A proline at the start of a short loop, flanked by small and hydrophobic residues, marked the modelled antibody site on mannose-6-phosphate isomerase from Limosilactobacillus fermentum. Nearby lay a second, more polar loop and stretches of exposed backbone. The binder was an antibody Fv, made of heavy and light variable domains. Every structure here was predicted, and every change in binding was computed rather than measured.

Target sequence: MDMQVDEVVIPAATSFTWDDTSQNLILIVLAGHLFFNDQVAGPDQTLVVPAGQTTTLTVDGQEALHALLMVHQAPTMLAAPLLGC

Starting antibody: VH: EVQLVQSGAEVKKPGASVKVSCKASGYTFTDHFIHWVRQAPGQGLEWIGYINPLIGTTTYARKFQGRVTMTADTSTSTVYMELSSLRSEDTAVYYCARQASDGSVQLEYWGQGTLVTVSS VL: DVQVTQSPSSLSASVGDRVTITCRSSQSVSDTNGKNYLSWYLHKPGKAPQLLIYEASTRASGVPDRFSGSGSGTDFTLTISSLQPEDFATYYCQQHFEGPFTFGQGTKVEIK

Folding the sequences together gives this model.
């Protein structure tokens, strides 16, 4: 599998918005802590931020975030509309 | 327009506590971190800590850990900084400052400052 | 902790002079993309600090173009190309990469 994985360093006390209609954001935390909704992801944890909605992520505390970042094309949602949700 | 309006000057005795308010207006209160910075007479700017008003988390410089508490009241768009066990060295002007957001971190807007005098 | 050191601590200059202030951090304040989390502030007695430069080189809104910032990683410079009487103030750099988000000790600019 040829998937691009980027290492990112994000300063402490930073908020970011993921607002992509088609791509999930996948973060594997190496150092620091990342808040998403009411969840926190620390070292060795993975956070998946879904496509199709606006999500604010926050790097918490005083330690910069070191993480591996991937983007993943979200599945087509044609089946969900047919189910009448 | 963005404004940060702080409470008025305070005179305290050593050992007391002080609580300084910072009322924010002109923007969505929970979108931006609020920092506190002080300047003692003859000294430079000193970072105290921040509060994330969206989720209520706080982070304090080690020097102030255990003596400072920051809180936010989203219903009034106001942050508070309380400093306890005051000493003469805590005499300073205390500023609140709004951080930029969405990947940016600079302190864009500042309150007018609150003089706290600790008189022995 | 990231230490931030300014140089000089003070200076005297005449109106029209070019003034250069340096800021050095004890470790890099750059992210993976090379963005530098270093800001410059102007502070006058009795007034709130004023943001001048952020991300090392970006001028804040309303700041005159005689103010410029440069540098990357650990070494940064604020330049005032032609000093004006209203530029008499103390200048601070601040890193915002890792907490504590330290300020430099300040550089007092006096006009003679």

Residues were numbered sequentially along each chain, without an antibody numbering scheme. In the starting model, light Y37 and F97 lay against the proline, target P11, while heavy F33, heavy Y50 and light F101 surrounded target A13. Among the antibody's binding loops, or CDRs, CDR-H3 hydrogen-bonded to the backbone of target A13, S15 and T17. CDR-H2 covered target F35 and shared the polar loop, target D60 to A64, with CDR-L3.

Heavy S101W + heavy V105T + light T32I was predicted to weaken binding greatly relative to the start. In CDR-H3, heavy S101 had grazed target S15 and heavy V105 had rested on target T14, while light T32 in CDR-L1 had hydrogen-bonded to the backbone of target V9. The variant could not be placed reliably, so its contacts were unknown. Isoleucine lacks threonine's hydroxyl and tryptophan adds considerable bulk, and either might have hurt.

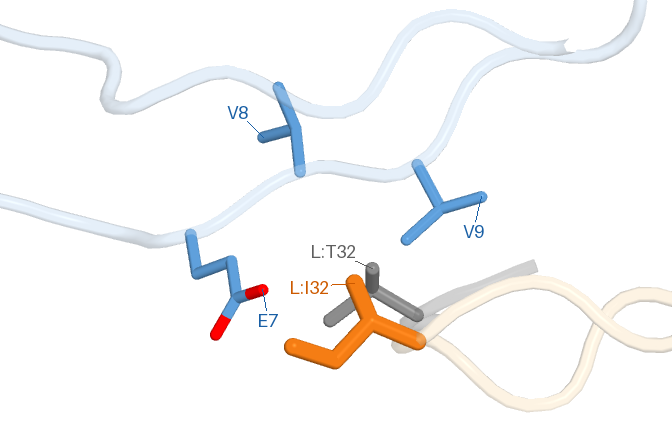
Light T32I beside target E7, V8 and V9, with the old side chain in gray, the new one in orange and target residues in blue. Here and below, any dashes link polar atoms that lie close in one sampled model; a bond that most other predictions lack is treated as absent in the text.

Heavy F33M + heavy Q99L + light E98Q ranked far worse than the start. Heavy F33 in CDR-H1 had covered target A13 and T58, heavy Q99 in CDR-H3 had bonded to the backbone of target A13, and light E98 in CDR-L3 had leaned on target A64. No trustworthy pose emerged. A leucine side chain cannot hydrogen-bond, so target A13 may have lost a polar partner along with an aromatic cover.

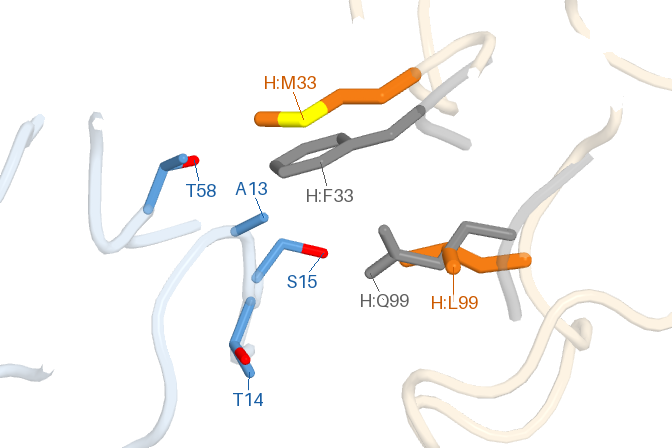
Heavy F33M and Q99L, laid onto the earlier design's pose, near target A13, T14, S15 and T58.

Light G99I + P100S + F101K, all in CDR-L3, was predicted to destabilize the complex severely. Originally, light G99 had shared a backbone hydrogen bond with target Q62, light P100 had brushed the same residue, and light F101 had packed against target A12 and A13. The new arrangement was uncertain. Plausibly, replacing glycine and proline reshaped the loop, while lysine brought a charge to a nonpolar patch.

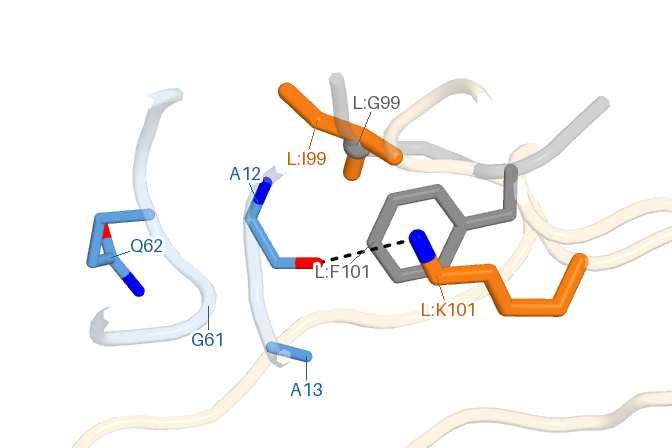
Light G99I and F101K with target A12, A13, G61 and Q62.

With heavy Y50F + D102T, predicted binding diminished sharply. Heavy Y50 in CDR-H2 had touched target A13 and bonded to the backbone of target G61, and heavy D102 in CDR-H3 had bonded to the backbone of target S15 and T17. Phenylalanine keeps tyrosine's ring but drops its hydroxyl, suggesting a lost hydrogen bond, though there was no dependable structure to confirm it.

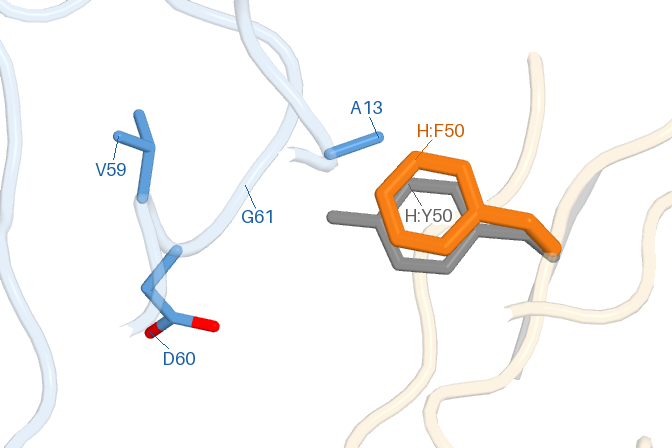
Heavy Y50F near target A13, D60 and G61.

Heavy F33W + light T32G ranked worse than the start. The larger ring may have fitted poorly where phenylalanine had met target A13 and T58, and glycine left no side chain to reach the backbone of target V9. Both explanations were tentative because the binding geometry was unresolved.

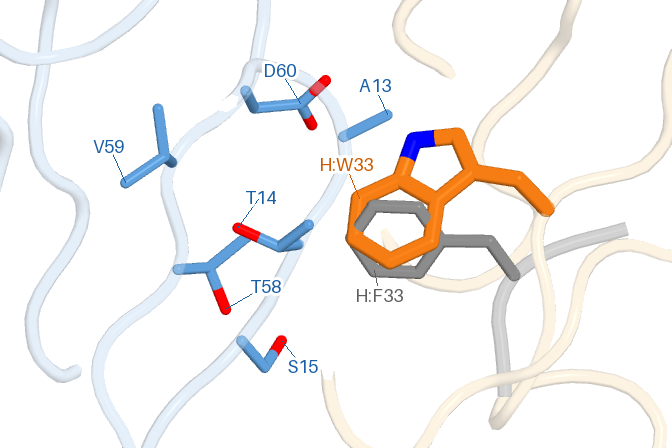
Heavy F33W among target A13, T14, T58 and D60.

Heavy T59F + G103Y was predicted to weaken binding substantially. Heavy T59 in CDR-H2 had sat against target G61 and Q62, and heavy G103 in CDR-H3 had paired its backbone with that of target S15. The model offered no reliable placement, but aromatic rings could have crowded these close approaches.

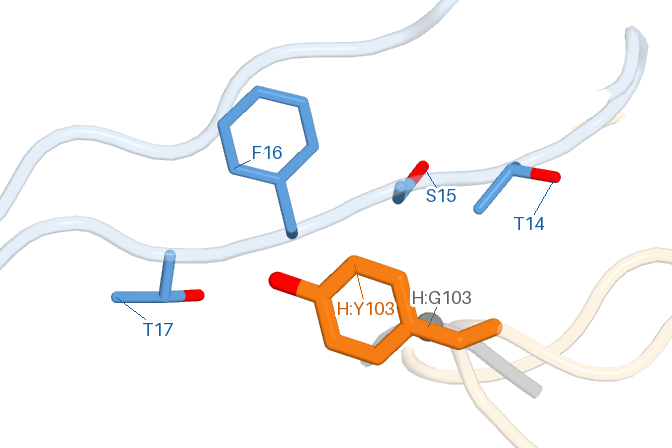
Heavy G103Y alongside target T14 to T17.

Heavy N52Y + heavy G103H + light G99L also ranked far worse, leaving the starting antibody as the best design so far. Heavy N52 in CDR-H2 had only skimmed target T58, whereas the heavy and light glycines had made backbone bonds to target S15 and Q62, respectively. Each replacement added bulk, a possible cause, although the resulting contacts could not be determined.

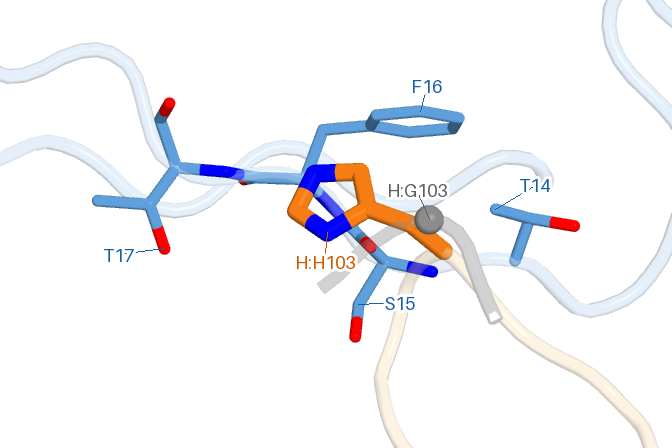
Heavy G103H, laid onto the earlier design's pose, beside target T14 to T17.

Light T32S + Y37M + F97M was predicted to strengthen binding greatly. Light S32 kept the hydrogen bond to the backbone of target V9, added another through its own backbone, and nestled against target V8 and V9. Light M37 in CDR-L1 still met target P11. Light M97 in CDR-L3 retained the packing on target V9 and P11 and the backbone bond to target A12, though not the contact with target A64.

Serine's small size and methionine's flexibility may have let the light chain settle more closely around the proline, which light D31 now touched too. Elsewhere, heavy F33 gained contact with target T14 and heavy Y50 with target G61, while heavy W47 and Y60 let go of target Q62 and heavy D102 lost its bond to target T17. No single mutation could be credited, and all three were carried forward in the best design so far.

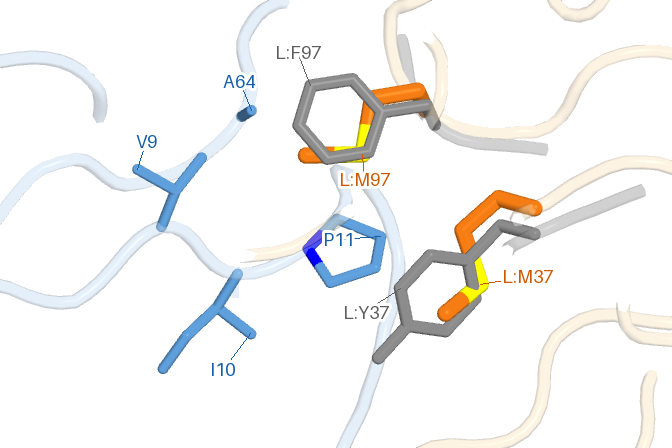
Light F97M and Y37M around target V9, I10, P11 and A64.

Heavy S104T + light M97F ranked worse than that new design. The restored phenylalanine regained target A64, and heavy position 104 in CDR-H3 made no lasting contact as either residue. Hydrogen bonds to target D60 and Q62 returned, but heavy F33 and V105 both left target T14. The result hinted that methionine suited light position 97 better, without isolating it.

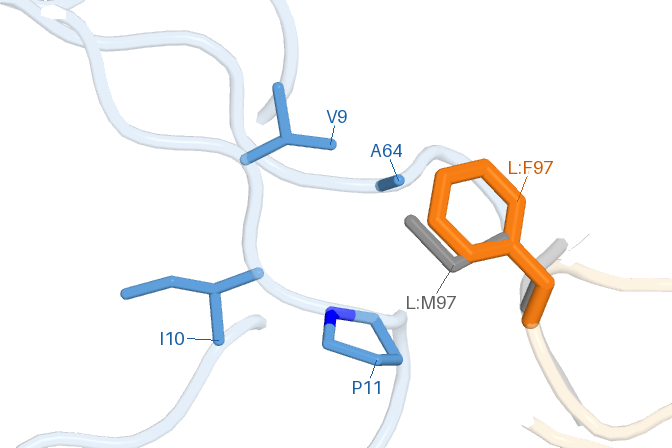
Light M97F next to target V9, P11 and A64.

Heavy D102Q + light G99A was predicted to destabilize the complex. Heavy Q102 packed against target S15, which the aspartate had only grazed in the best design so far. Light A99 rested on target Q62 and bonded to its backbone, where the glycine had by then been bonding to target G61. Heavy Y50 and T57 gained bonds to target D60, but light E98 lost one to the backbone of target A64, and some packing on target T14 and G61 disappeared. These mixed changes did not clearly explain the decline.

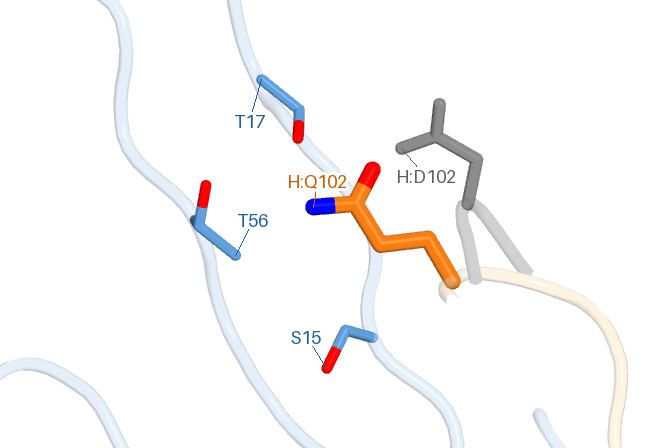
Heavy D102Q with target S15, T17 and T56.

Heavy I55L + D102Q + G103T left predicted binding essentially unchanged and was not kept. In CDR-H2, leucine covered target F35 as isoleucine had, in keeping with their similar chemistry. The backbone bond to target S15 passed from heavy position 103 to Q102, leaving heavy T103 at the fringe of the interface. Heavy N52 and T57 gained bonds to target D60 while the latter slipped off target F35, so gains and losses may have cancelled.

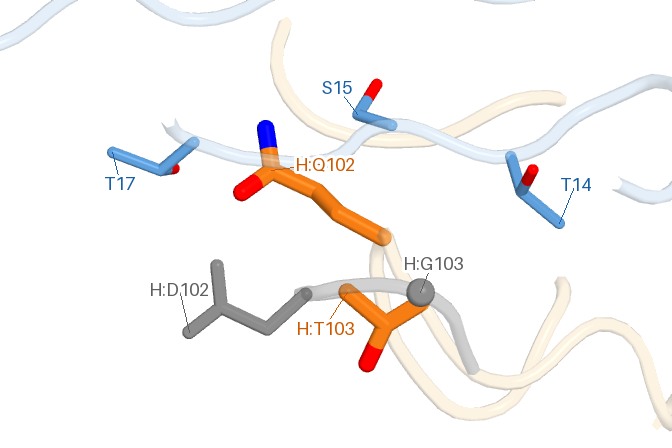
Heavy G103T and D102Q beside target T14, S15 and T17.

Heavy F33Y + G103E was predicted to diminish binding. The tyrosine stayed on target A13 and hydrogen-bonded to target D60, but gave up phenylalanine's contacts with target T14 and T58. The glutamate lost glycine's backbone bond to target S15, and heavy V105 came away from target T14. The added polar contact apparently did not repay these losses.

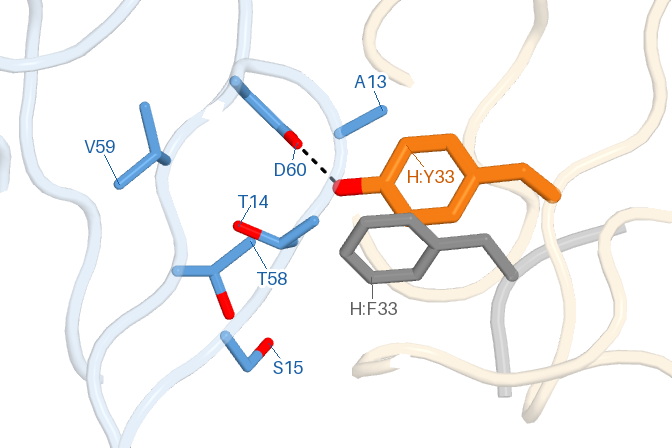
Heavy F33Y near target A13, T14, T58 and D60.

Heavy D102Q + heavy V105T + light G99A was predicted to boost binding and became the best design so far. Heavy Q102 and light A99 each combined packing with a backbone bond, to target S15 and Q62 respectively. Heavy T105 lay against target A13, whereas valine had met target T14, and heavy T57 and Y60 recovered their bonds to target D60 and Q62.

Because the same design without heavy V105T had ranked worse, that mutation made the difference in this setting. Threonine resembles valine in shape but replaces a methyl with a hydroxyl. It showed no hydrogen bond to the target, so it may have helped by changing how CDR-H3 sat. It had not been enough earlier, in the company of heavy S101W and light T32I.

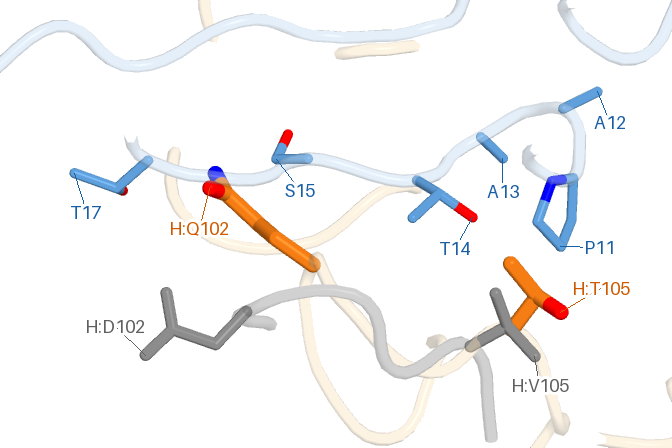
Heavy V105T and D102Q along target P11 to S15 and T17.

Heavy F33P + heavy G103Y + light A99S ranked far worse than this updated design. The antibody shifted on the target. Proline held none of phenylalanine's contacts with target A13, T58 and D60, and heavy Y103 met target E7, away from glycine's place near target T14 and S15. Light S99 lost target Q62 and merely brushed target P11. Removing one ring and adding another elsewhere may have unseated the interface.

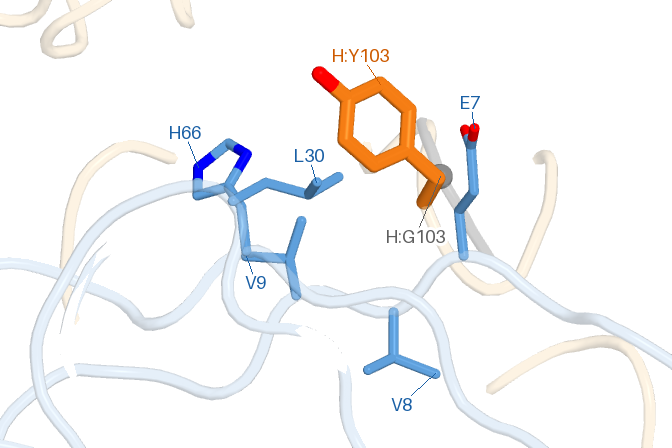
Heavy G103Y near target E7, V8 and V9, with the old binder laid onto the new pose.

Heavy T59S + light S32N + light F101W was predicted to destabilize the complex greatly. Heavy T59 had contacted target G61 and Q62, light S32 had fitted against target V8 and V9, and light F101 had covered target A12 and A13. With no credible pose to inspect, crowding by the enlarged light-chain residues was only a possibility, as was the loss of packing from threonine's methyl.

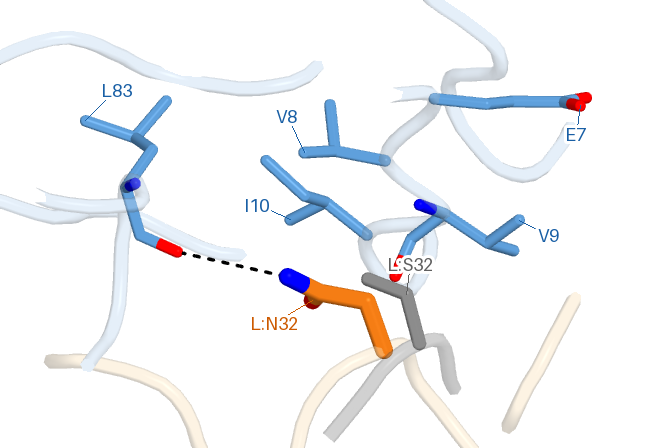
Light S32N beside target E7 to I10 and L83.

Light S32R + F101L likewise brought a steep fall in predicted binding, and the complex could not be modelled with confidence. A long, charged arginine seemed ill suited to serine's close approach to the backbone of target V9. Leucine, though hydrophobic, lacked the flat face that phenylalanine had offered target A12 and A13.

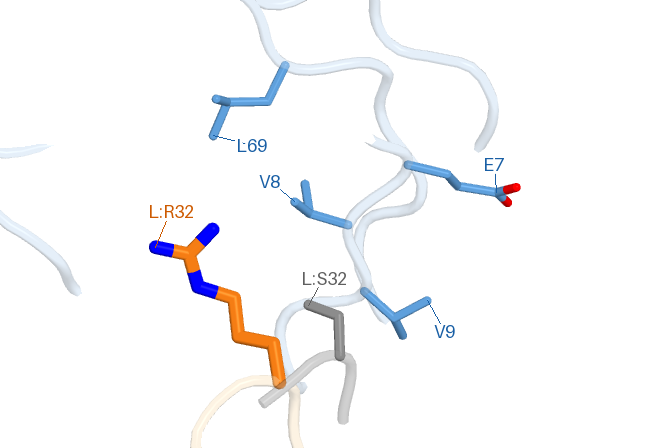
Light S32R with target E7, V8, V9 and L69.

Heavy G103T + S104T was predicted to stabilize the complex, and both mutations were kept. Like the glycine before it, heavy T103 only skimmed target T14 and S15, and heavy position 104 still had no steady partner. Light F101 even lost its contact with target A13, so the contacts did not account for the gain. Branched threonines might have restricted the motion of CDR-H3, but neither was tested alone, and each had appeared in an earlier variant that brought no improvement.

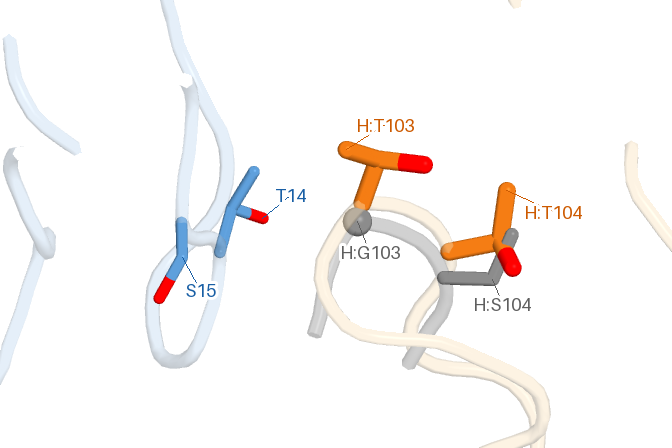
Heavy G103T and S104T near target T14 and S15.

Heavy F33Y + heavy T57N + light M97A ranked worse than the best design so far. The tyrosine left target T58 but hydrogen-bonded to target D60 and the backbone of target T14. Heavy N57 in CDR-H2 preserved threonine's contacts with target F35 and D60. Light A97, however, lost methionine's packing on target V9, P11 and A64 and its backbone bond to target A12, and light D31 and S32 withdrew from target P11 and V8, respectively. The emptied hydrophobic patch probably outweighed the new hydrogen bonds.

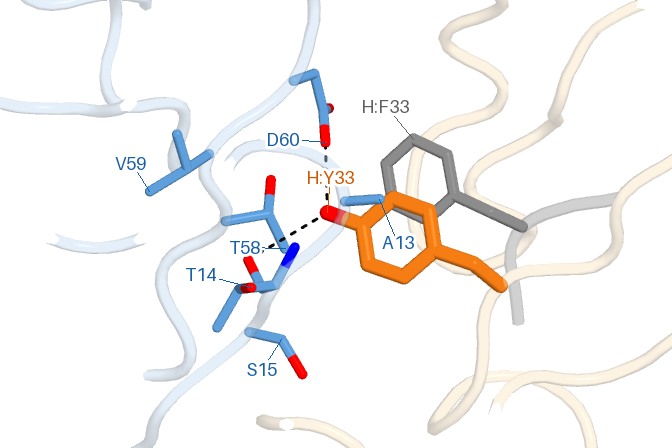
Heavy F33Y among target A13 to S15 and T58 to D60.

The best design overall carried heavy D102Q + G103T + S104T + V105T and light T32S + Y37M + F97M + G99A. It ranked far better than the start, and its interface was predicted with confidence.

Final antibody: VH: EVQLVQSGAEVKKPGASVKVSCKASGYTFTDHFIHWVRQAPGQGLEWIGYINPLIGTTTYARKFQGRVTMTADTSTSTVYMELSSLRSEDTAVYYCARQASQTTTQLEYWGQGTLVTVSS VL: DVQVTQSPSSLSASVGDRVTITCRSSQSVSDSNGKNMLSWYLHKPGKAPQLLIYEASTRASGVPDRFSGSGSGTDFTLTISSLQPEDFATYYCQQHMEAPFTFGQGTKVEIK

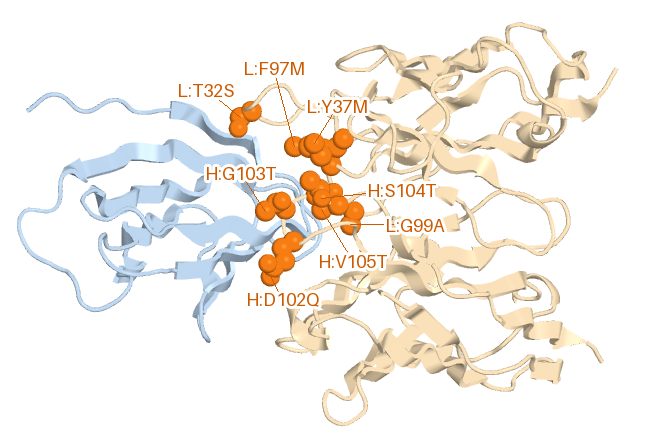
The whole final complex, with the target in pale blue, the antibody in pale orange and side chains that differ from the start as orange spheres.

Taken together, the predictions favored a binder that covered the nonpolar stretch from target V8 to A13 while hydrogen-bonding to the exposed backbone in and around it. On the light chain, that meant a small serine at position 32 against target V9, flexible hydrophobic methionines at 37 and 97 around target P11, glycine or alanine at 99 beside target Q62, and phenylalanine at 101 over target A12. On the heavy chain, the favored design held target A13 with the rings of F33 and Y50, the amide of Q99 and a compact T105. Heavy I55 and T57 covered target F35, polar heavy N52 and T57 bonded to target D60, and heavy Q102 paired with the backbone of target S15, followed in the loop by threonines.

Since mutations came in groups, the cautions applied to combinations more firmly than to single residues. The predictions disfavored variants with aromatic or acidic residues at heavy 103, bulky ones at light 32 or 99, or alanine at light 97, as well as those that replaced heavy F33, Y50, T59 or Q99 or light F101. Extra hydrogen bonds to the polar loop did not reliably improve predicted binding, especially when hydrophobic packing was lost in exchange.